# Design review: an antibody Fv against a clostridial 4Fe-4S ferredoxin-type protein

The starting design is an antibody Fv whose loops sit across two helical stretches and the neighbouring loops of a 4Fe-4S ferredoxin-type domain-containing protein from Clostridia. All structures here are predicted, and every binding outcome is inferred from them, not measured.

Target: MVIIDNNYCKGCFLCMHYCPKKIIDKSTNINGKGYAVPYIANPEECSNCKTCELICPELAITVEEGDN

Starting design: VH: QVQLVQSGAEVKKPGASVKVSCKASGYNLYDYFIHWVRQAPGQGLEWMGTITIYVDYINYAQKFQGRVSMTRDTSTSTVYMELSSLRYEDTAVYYCAREDGIDFYSSSKSPIIGLSYWGQGTLVTVSS VL: QSVLTQPASVSGSPGQSITISCTGTSSDVGYFYYVSWYQQHPGKAPKLMIYEESNRASGVSSRFSGSKSGNTASLTISGLQAEDEADYYCFSLLGRFQQVFGGGTKLTVL

Predicted starting complex, target first:
């Protein structure tokens, strides 16, 4: 399961750029700091590779093993 | 056609700073990540950092943290790399290189993850 | 040195195949993702040959192929030609958006 804490996100979209399954997309939501934020478009296709968690410079993403 | 044109060669003294420009033509700067890579004479390639085009997000190589600054001027489609406190070992050719970025206006889902286009290089010589 | 280890040099005869390795030194300090390969002739800018481990860049000969297994990526050049004599670098994304080139491999065609 991929968890994105929108409060920490600064809208760089590196997670979207580097997702090998290409399942992260931009949302229409703007967080409280004015940044556009990502969301997981097809969570069932996630391979739990943790690339998005490891690359996020704001530590806004957590990948938990088990259910997507 | 995409082109990255860099500023000309520079000669600097130790302790000075240098600012190298990289002008993108043939497409809007908003669609690209720009990497800076240097190569000392007879040596390998060394990644210095990446500037993304969306927010002021910049990632520097740990080795250069505190000495390198990357900036952009979207009105001229130009990216700058400034290296301060120059030493003799900073003598190198400095390259800018483009990686396909995230395009908010396109549904393209397959950017090439690689440095597809390179500038011609800028020789910076540090000598007294 | 680089956390990506390449042999300093490799050689082969015209028509032969060679492989250049690129090995990550530890999974504990970084991750080895999105490997790309660059060819550089003397005095010229590098040229992208392979991206995302195994995809050839536009206009690159099918004699060039890439693969990755575990913590080692490989560039294979079949049917060696004199023009393949160059330096070759691997490049990878590591954790926390750090990126690194391998130390480079000089290919000599004898």
């Amino acid at each position: 399961m991929v968890i994105i804490d929108n409060n920490y996100c600064k809208g760089c979209f590196l997670c979207m750029h580097y997702c090998p399954k290409k399942i992260i997309d931009k949302s229409t939501n703007i967080n409280g700091k004015g940044y556009a934020v990502p969301y997981i478009a097809n969570p069932e296709e996630c391979s739990n590779c943790k690339t998005c968690e490891l690359i996020c410079p704001e530590l806004a993403i957590t990948v938990e093993e088990g259910d997507n | 056609q995409v082109q990255l044109v860099q500023s000309g060669a520079e000669v600097k003294k130790p302790g000075a700073s240098v600012k190298v420009s990289c002008k993108a033509s043939g497409y809007n700067l908003y669609d690209y990540f720009i990497h800076w890579v240097r190569q000392a004479p007879g040596q390998g390639l060394e990644w210095m950092g990446t500037i993304t085009i969306y927010v002021d997000y910049i990632n520097y190589a740990q080795k250069f943290q505190g000495r390198v600054s990357m900036t952009r001027d979207t009105s001229t489609s130009t990216v700058y790399m400034e290296l301060s406190s120059l030493r003799y070992e900073d003598t190198a050719v400095y390259y800018c290189a483009r990686e396909d970025g995230i395009d908010f206006y396109s549904s393209s889902k397959s950017p090439i993850i690689g440095l597809s286009y390179w500038g011609q290089g800028t020789l910076v010589t540090v000598s007294s | 040195q680089s956390v990506l280890t390449q042999p300093a040099s490799v050689s082969g005869s015209p028509g032969q195949s060679i492989t250049i390795s690129c090995t990550g030194t530890s999974s504990d300090v970084g991750y080895f993702y999105y490997v790309s390969w660059y060819q550089q002739h003397p005095g010229k800018a590098p040229k992208l040959m392979i991206y995302e481990e195994s995809n050839r860049a536009s206009g690159v000969s099918s004699r060039f192929s890439g693969s990755k297994s575990g913590n080692t990526a490989s560039l294979t050049i079949s049917g060696l030609q004199a023009e393949d004599e160059a330096d070759y670098y691997c490049f990878s994304l590591l954790g926390r958006f750090q990126q690194v080139f391998g130390g480079g491999t000089k290919l000599t065609v004898l």

Numbering is sequential along each chain. Binder residues carry VH or VL, and all others belong to the target.

Target His17 and Tyr18 lie at the centre, hydrogen-bonded to VH Glu99 and covered by VH Ile113. On one side, VH Tyr57 rests against Cys12, Leu14 and Pro57. On the other, the VL loops meet hydrophobic Leu54, Ile55 and Leu59.

## Round 1: VL Y33A/G95F/Q99E

VL Y33A/G95F/Q99E is predicted to diminish binding, so the starting design stays. Beforehand, VL Tyr33 only grazes Cys49 and Thr51, VL Gln99 brushes Tyr18, and VL Gly95 has no stable contact. The variant cannot be placed reliably, and these faint contacts do not explain the loss.

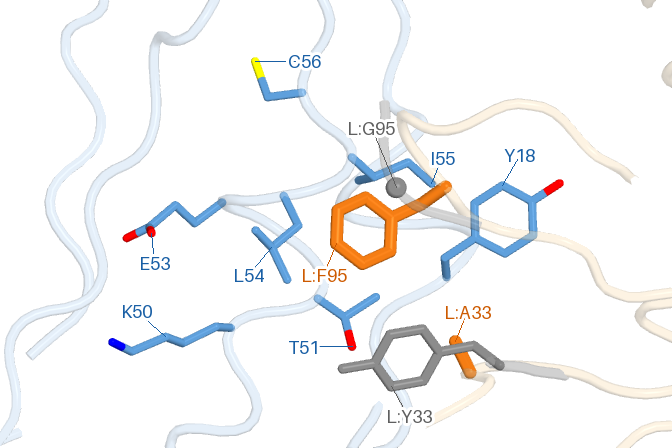
VL G95F and Y33A overlaid on the earlier pose near Thr51, Leu54 and Ile55, with old side chains gray, new ones orange and target residues blue. Only one of the repeated predictions is pictured each time, with dashes for its possible hydrogen bonds; the text goes by what most predictions agree on, which may be fewer bonds.

## Round 2: VH V55L/Y57F and VL Y33N

The calculation disfavors VH V55L/Y57F with VL Y33N, and the set is dropped. VH Val55 and VH Tyr57 both touch Cys12 at the start, while VL Tyr33 is peripheral. Added bulk or the missing hydroxyl could disturb the fit around Cys12, but there is no dependable pose to check.

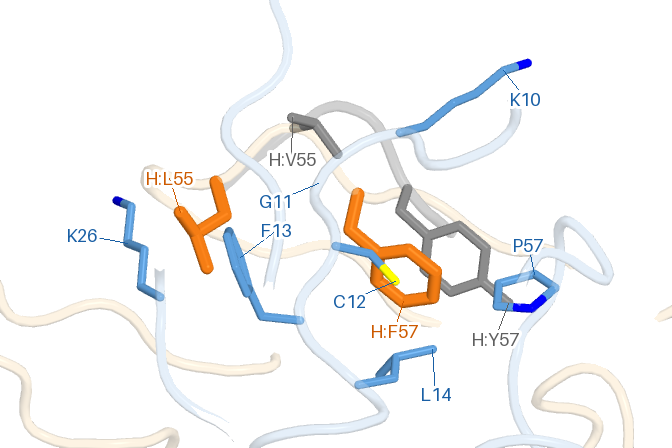
VH Y57F and V55L beside target Cys12, Leu14 and Pro57.

## Round 3: VH D100S and VL L93I

With VH D100S and VL L93I, the Fv is much less likely to bind, by the model, and neither is kept. VH Asp100 only skims His17, whereas VL Leu93 sits against Tyr18 and Ile55. Isoleucine branches closer to the backbone and may fit there poorly, though the pose is uncertain and either replacement could be responsible.

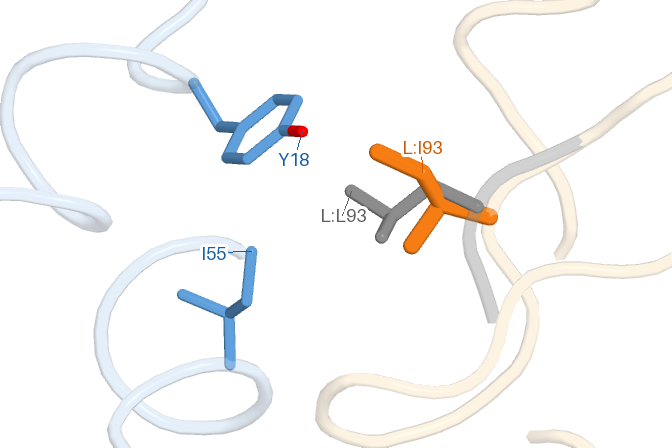
VL L93I overlaid on the earlier pose, with target Tyr18 and Ile55.

## Round 4: VH T52I and VL Y34S

VH T52I with VL Y34S leaves predicted binding about the same, and the pair is not adopted. VH Ile52 reaches Leu14, where threonine had no steady contact. VL Ser34 gives up the tyrosine's packing on Tyr18 and its hydrogen bond to that residue's backbone. The pose shifts, and VH Tyr57 leaves Leu14. Gains and losses may cancel.

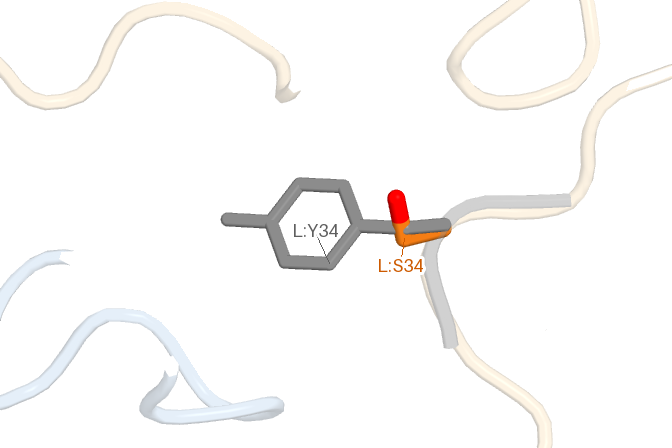
VL Y34S with the old binder overlaid on the new pose, and no target residue near enough to draw.

## Round 5: VH E99P/F104L and VL F97V

VH E99P/F104L with VL F97V is expected to reduce affinity sharply and is discarded. Proline cannot make the hydrogen bonds of VH Glu99 and may bend the loop. The other replacements remove the rings of VH Phe104 from Phe13 and of VL Phe97 from Ile55. No reliable pose emerges, and the effects cannot be separated.

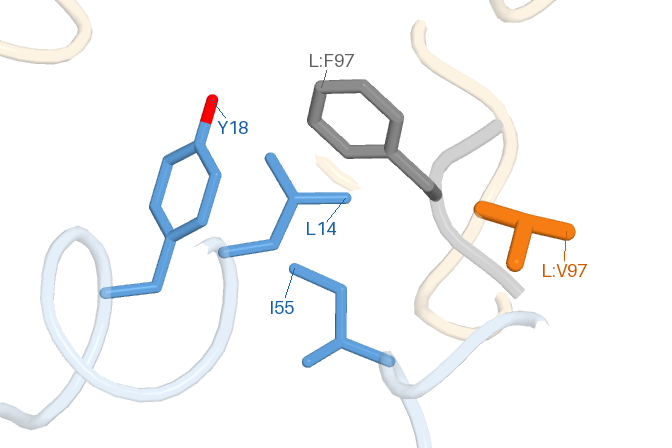
VL F97V overlaid on the earlier pose, with target Leu14, Tyr18 and Ile55.

## Round 6: VH P111Q and VL L93W

VH P111Q with VL L93W is strongly disfavored by the calculation and set aside. The replacements alter VH Pro111, which lies on His17, and put a large ring where VL Leu93 meets Tyr18 and Ile55. Together with round 3, this suggests a site suited to leucine's shape, although neither variant isolates it or has a trustworthy pose.

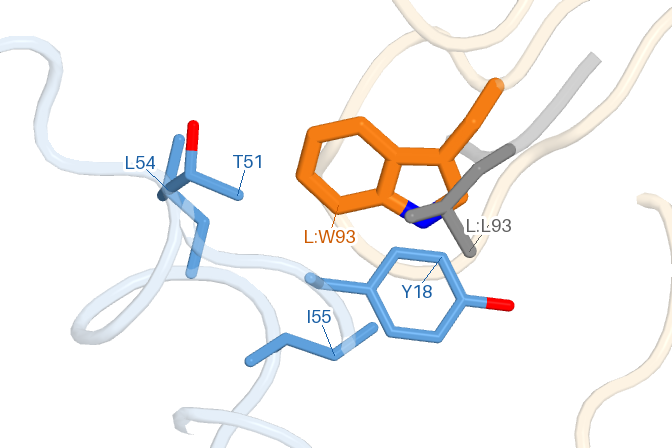
VL L93W among target Tyr18, Thr51, Leu54 and Ile55.

## Round 7: VH I113Y and VL R96F

Pairing VH I113Y with VL R96F is predicted to diminish binding, leaving the start as the best design so far. VH Ile113 covers His17 and Tyr18, and VL Arg96 lies along Leu59. A rigid ring may be awkward at either site, but the new contacts are unresolved.

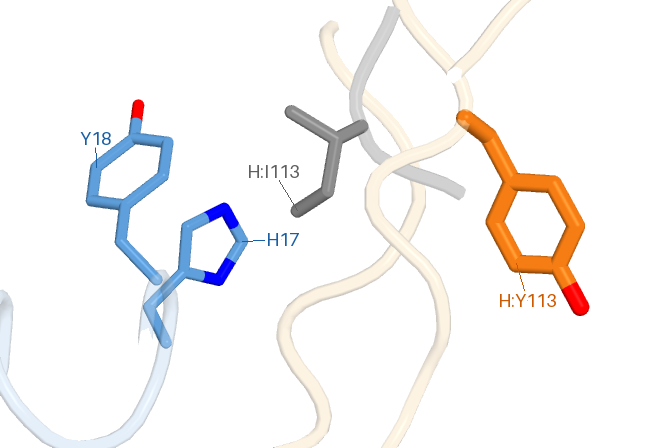
VH I113Y overlaid on the earlier pose, with target His17 and Tyr18.

## Round 8: VH N59V and VL G95I

VH N59V with VL G95I is predicted to boost binding and becomes the best design so far. Neither old residue holds a steady contact. Now VH Val59 meets Pro57 and VL Ile95 meets Leu54, plausibly burying more nonpolar surface. VH Tyr57 also trades Leu14 for Lys10 and Glu58, hydrogen-bonding to the latter, while VL Phe97 loses its packing on Ile55. The credit belongs to the pair.

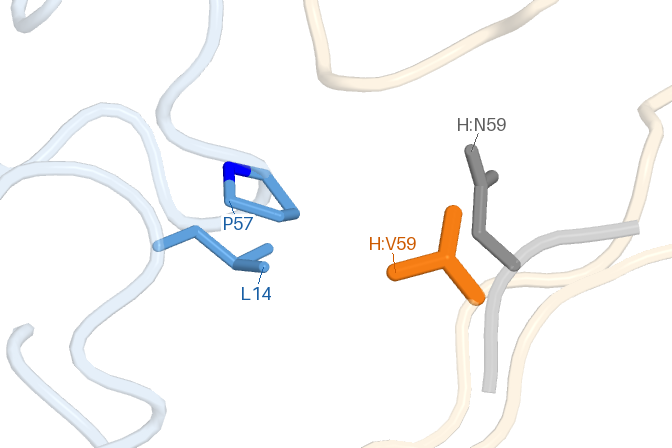
VH N59V near target Leu14 and Pro57.

## Round 9: VH T52I

On its own, VH T52I is expected to enhance affinity, and it is carried forward. Threonine hardly reaches Leu14, but isoleucine settles against it, and VH Phe104 gains contact with Phe13. A nonpolar side chain probably suits this leucine better, which suggests that VL Y34S masks the benefit in round 4.

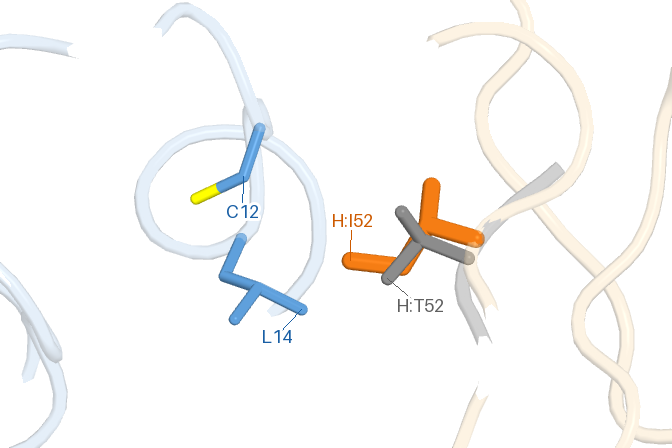
VH T52I beside target Cys12 and Leu14.

## Round 10: VH Y57K

VH Y57K makes the design far less likely to bind, by the model, so tyrosine stays. Lysine keeps Cys12 and finds a hydrogen bond to target Tyr35, but loses Lys10, Pro57 and Glu58. A flexible, charged chain seems a poor substitute for a broad ring whose hydroxyl can reach Glu58.

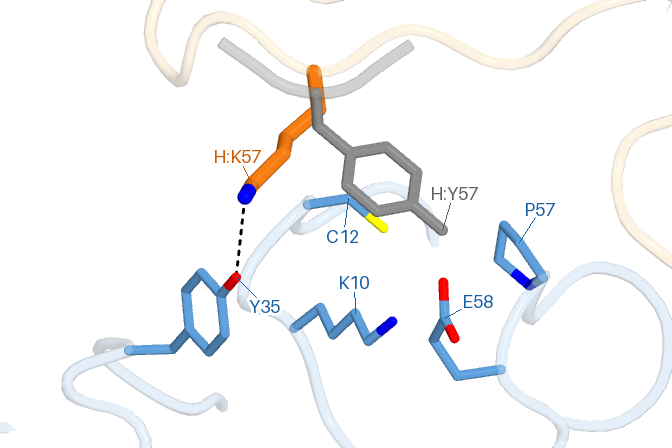
VH Y57K with target Lys10, Cys12, Tyr35, Pro57 and Glu58.

## Round 11: VL Y31R/Y33P/R96L

The calculation favors VL Y31R/Y33P/R96L, and all three are kept. VL Arg31 lies on Leu54 as the tyrosine did, and VL position 33 has no steady contact before or after. VL Leu96 loses arginine's hydrogen bond to the Pro57 backbone, but retains the Leu59 contact and a main-chain hydrogen bond with Leu54. VL Phe32 gains Thr51. A better-shaped loop or a closer hydrophobic match to Leu59 may contribute, but neither is isolated.

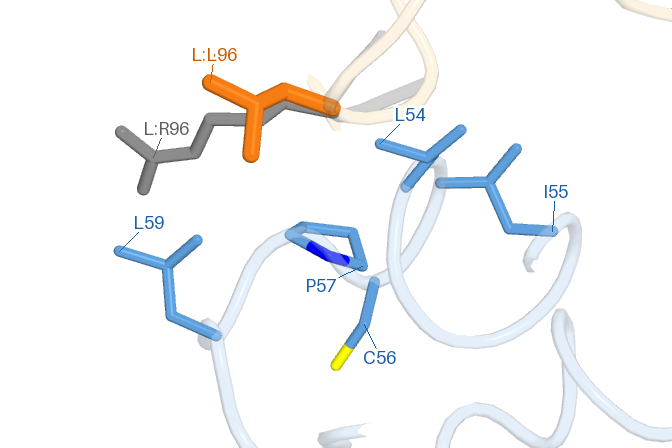
VL R96L near target Leu54, Pro57 and Leu59.

## Round 12: VL Y34P

VL Y34P is predicted to diminish binding greatly and is rejected. Proline still touches Tyr18 but cannot hydrogen-bond to its backbone, and VL Phe32 comes away from Thr51 and Ile55. Serine also loses that bond in round 4, with a milder combined result, so proline may additionally distort the loop.

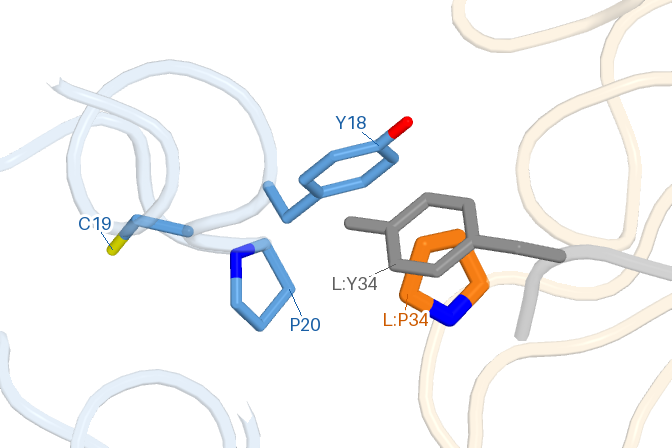
VL Y34P beside target Tyr18, Cys19 and Pro20.

## Round 13: VH I113L and VL F97G

With VH I113L and VL F97G, expected affinity is essentially unchanged, and the best design so far stands. VH Leu113 adds His17 to the existing Tyr18 contact, and VH Glu99 gains a hydrogen bond to His17. VL Gly97 loses the ring's packing on Leu14 and Tyr18 but keeps the main-chain bond with Ile55. Either the ring is dispensable or the VH gains offset its loss.

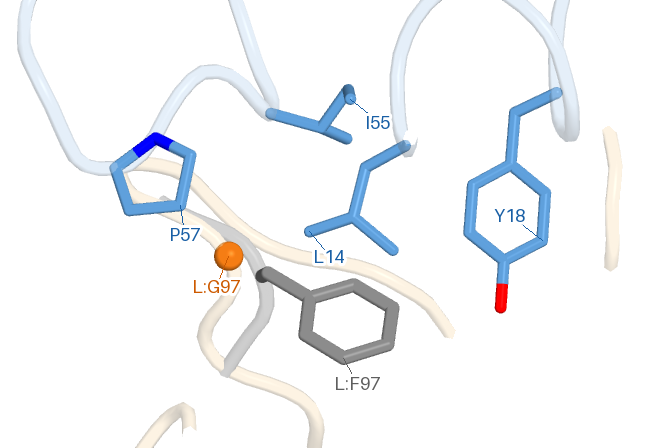
VL F97G with target Leu14, Tyr18, Ile55 and Pro57.

## Round 14: VH E99V/P111S

VH E99V/P111S is more likely to bind, by the model, and becomes the best design so far. By now VH Glu99 only brushes His17 and Tyr18, and valine makes no steady contact. VH Ser111 gives up proline's contact with His17 and grazes Lys22. The benefit therefore looks indirect: VH Ile102 withdraws from Phe13, Met16 and His17, while VH Tyr54 comes to rest on Phe13 and Lys26 and hydrogen-bonds to His17. Either replacement could drive this.

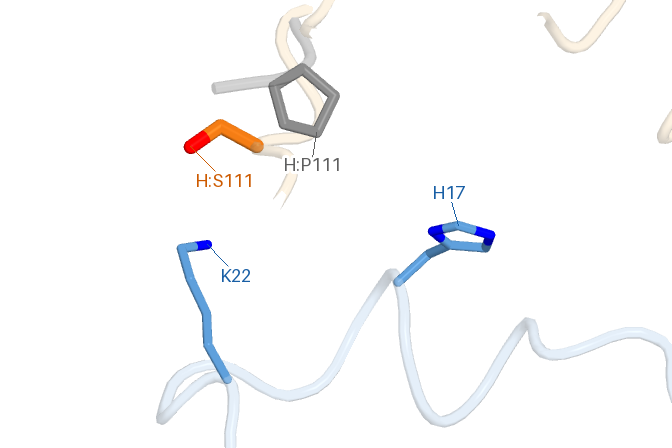
VH P111S near target His17 and Lys22.

## Round 15: VH Y57L and VL P33D

VH Y57L with VL P33D is expected to reduce affinity substantially and is not kept. VH Leu57 holds only Cys12, and VH Tyr54 loses Phe13, His17 and Lys26. VL Asp33 gives up just a faint touch on Pro20. The echo of round 10 points to the missing tyrosine, though the VL replacement may contribute.

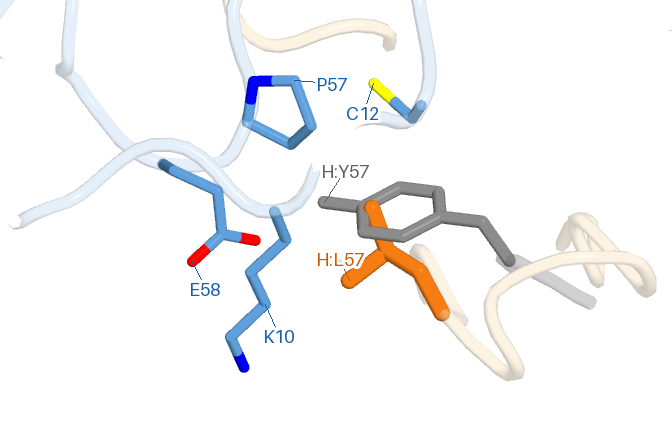
VH Y57L with target Lys10, Cys12, Pro57 and Glu58.

## Round 16: VL F97L

VL F97L is heavily disfavored by the calculation, so phenylalanine remains. Leucine preserves the old contacts and adds packing on Ile55 and Pro57, so local contacts do not explain the result. The cost may lie across the interface, where VH Phe33 leaves His17 and VH Tyr54 loses Phe13 and its His17 hydrogen bond.

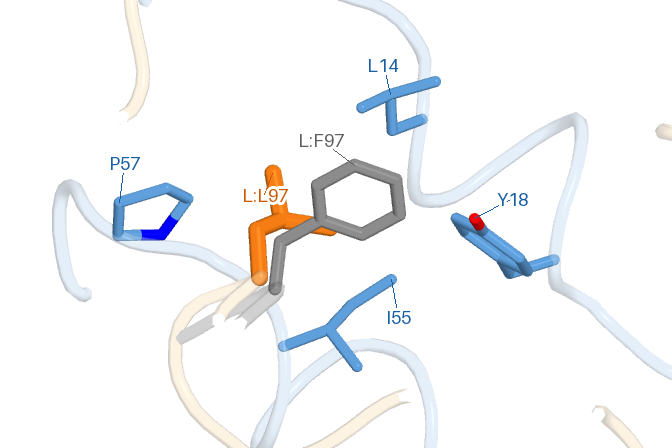
VL F97L among target Leu14, Tyr18, Ile55 and Pro57.

## Final design: VH T52I/N59V/E99V/P111S and VL Y31R/Y33P/G95I/R96L

The best design overall comes from round 14 and includes the replacements of rounds 8, 9 and 11. It is predicted to bind far better than the start, with a confidently modelled interface.

Final design: VH: QVQLVQSGAEVKKPGASVKVSCKASGYNLYDYFIHWVRQAPGQGLEWMGTIIIYVDYIVYAQKFQGRVSMTRDTSTSTVYMELSSLRYEDTAVYYCARVDGIDFYSSSKSSIIGLSYWGQGTLVTVSS VL: QSVLTQPASVSGSPGQSITISCTGTSSDVGRFPYVSWYQQHPGKAPKLMIYEESNRASGVSSRFSGSKSGNTASLTISGLQAEDEADYYCFSLLILFQQVFGGGTKLTVL

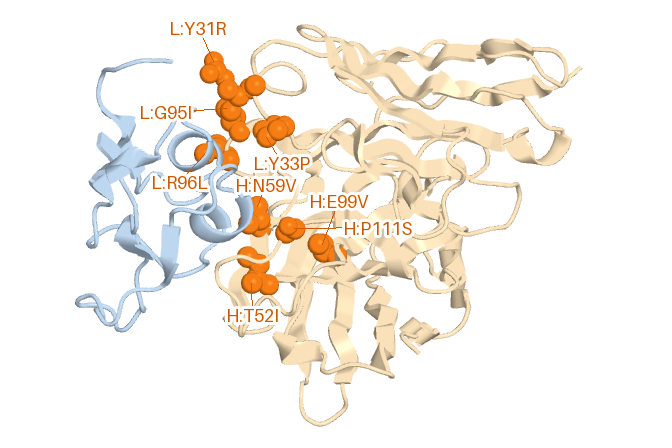
The final complex, with the target pale blue, the binder pale orange and side chains that differ from the start as orange spheres.

## What this target wants

The predictions favor aliphatic side chains against the target's nonpolar patches: VH Ile52 on Leu14, VH Val59 on Pro57, VL Ile95 on Leu54 and VL Leu96 on Leu59. Only the first is supported by a single replacement. VL Leu96 and VL Phe97 also anchor their loop through main-chain bonds with Leu54 and Ile55.

They favor tyrosine where packing and hydrogen bonding coincide, most clearly VH Tyr57 at Glu58 and VL Tyr34 at Tyr18, and less directly VH Tyr54 at His17.

They argue against lysine, and probably leucine, at VH 57, proline at VL 34, leucine at VL 97 and, more tentatively, reshaping VL Leu93. Extra local contacts are not enough to raise predicted affinity, so each replacement should be judged across the whole interface.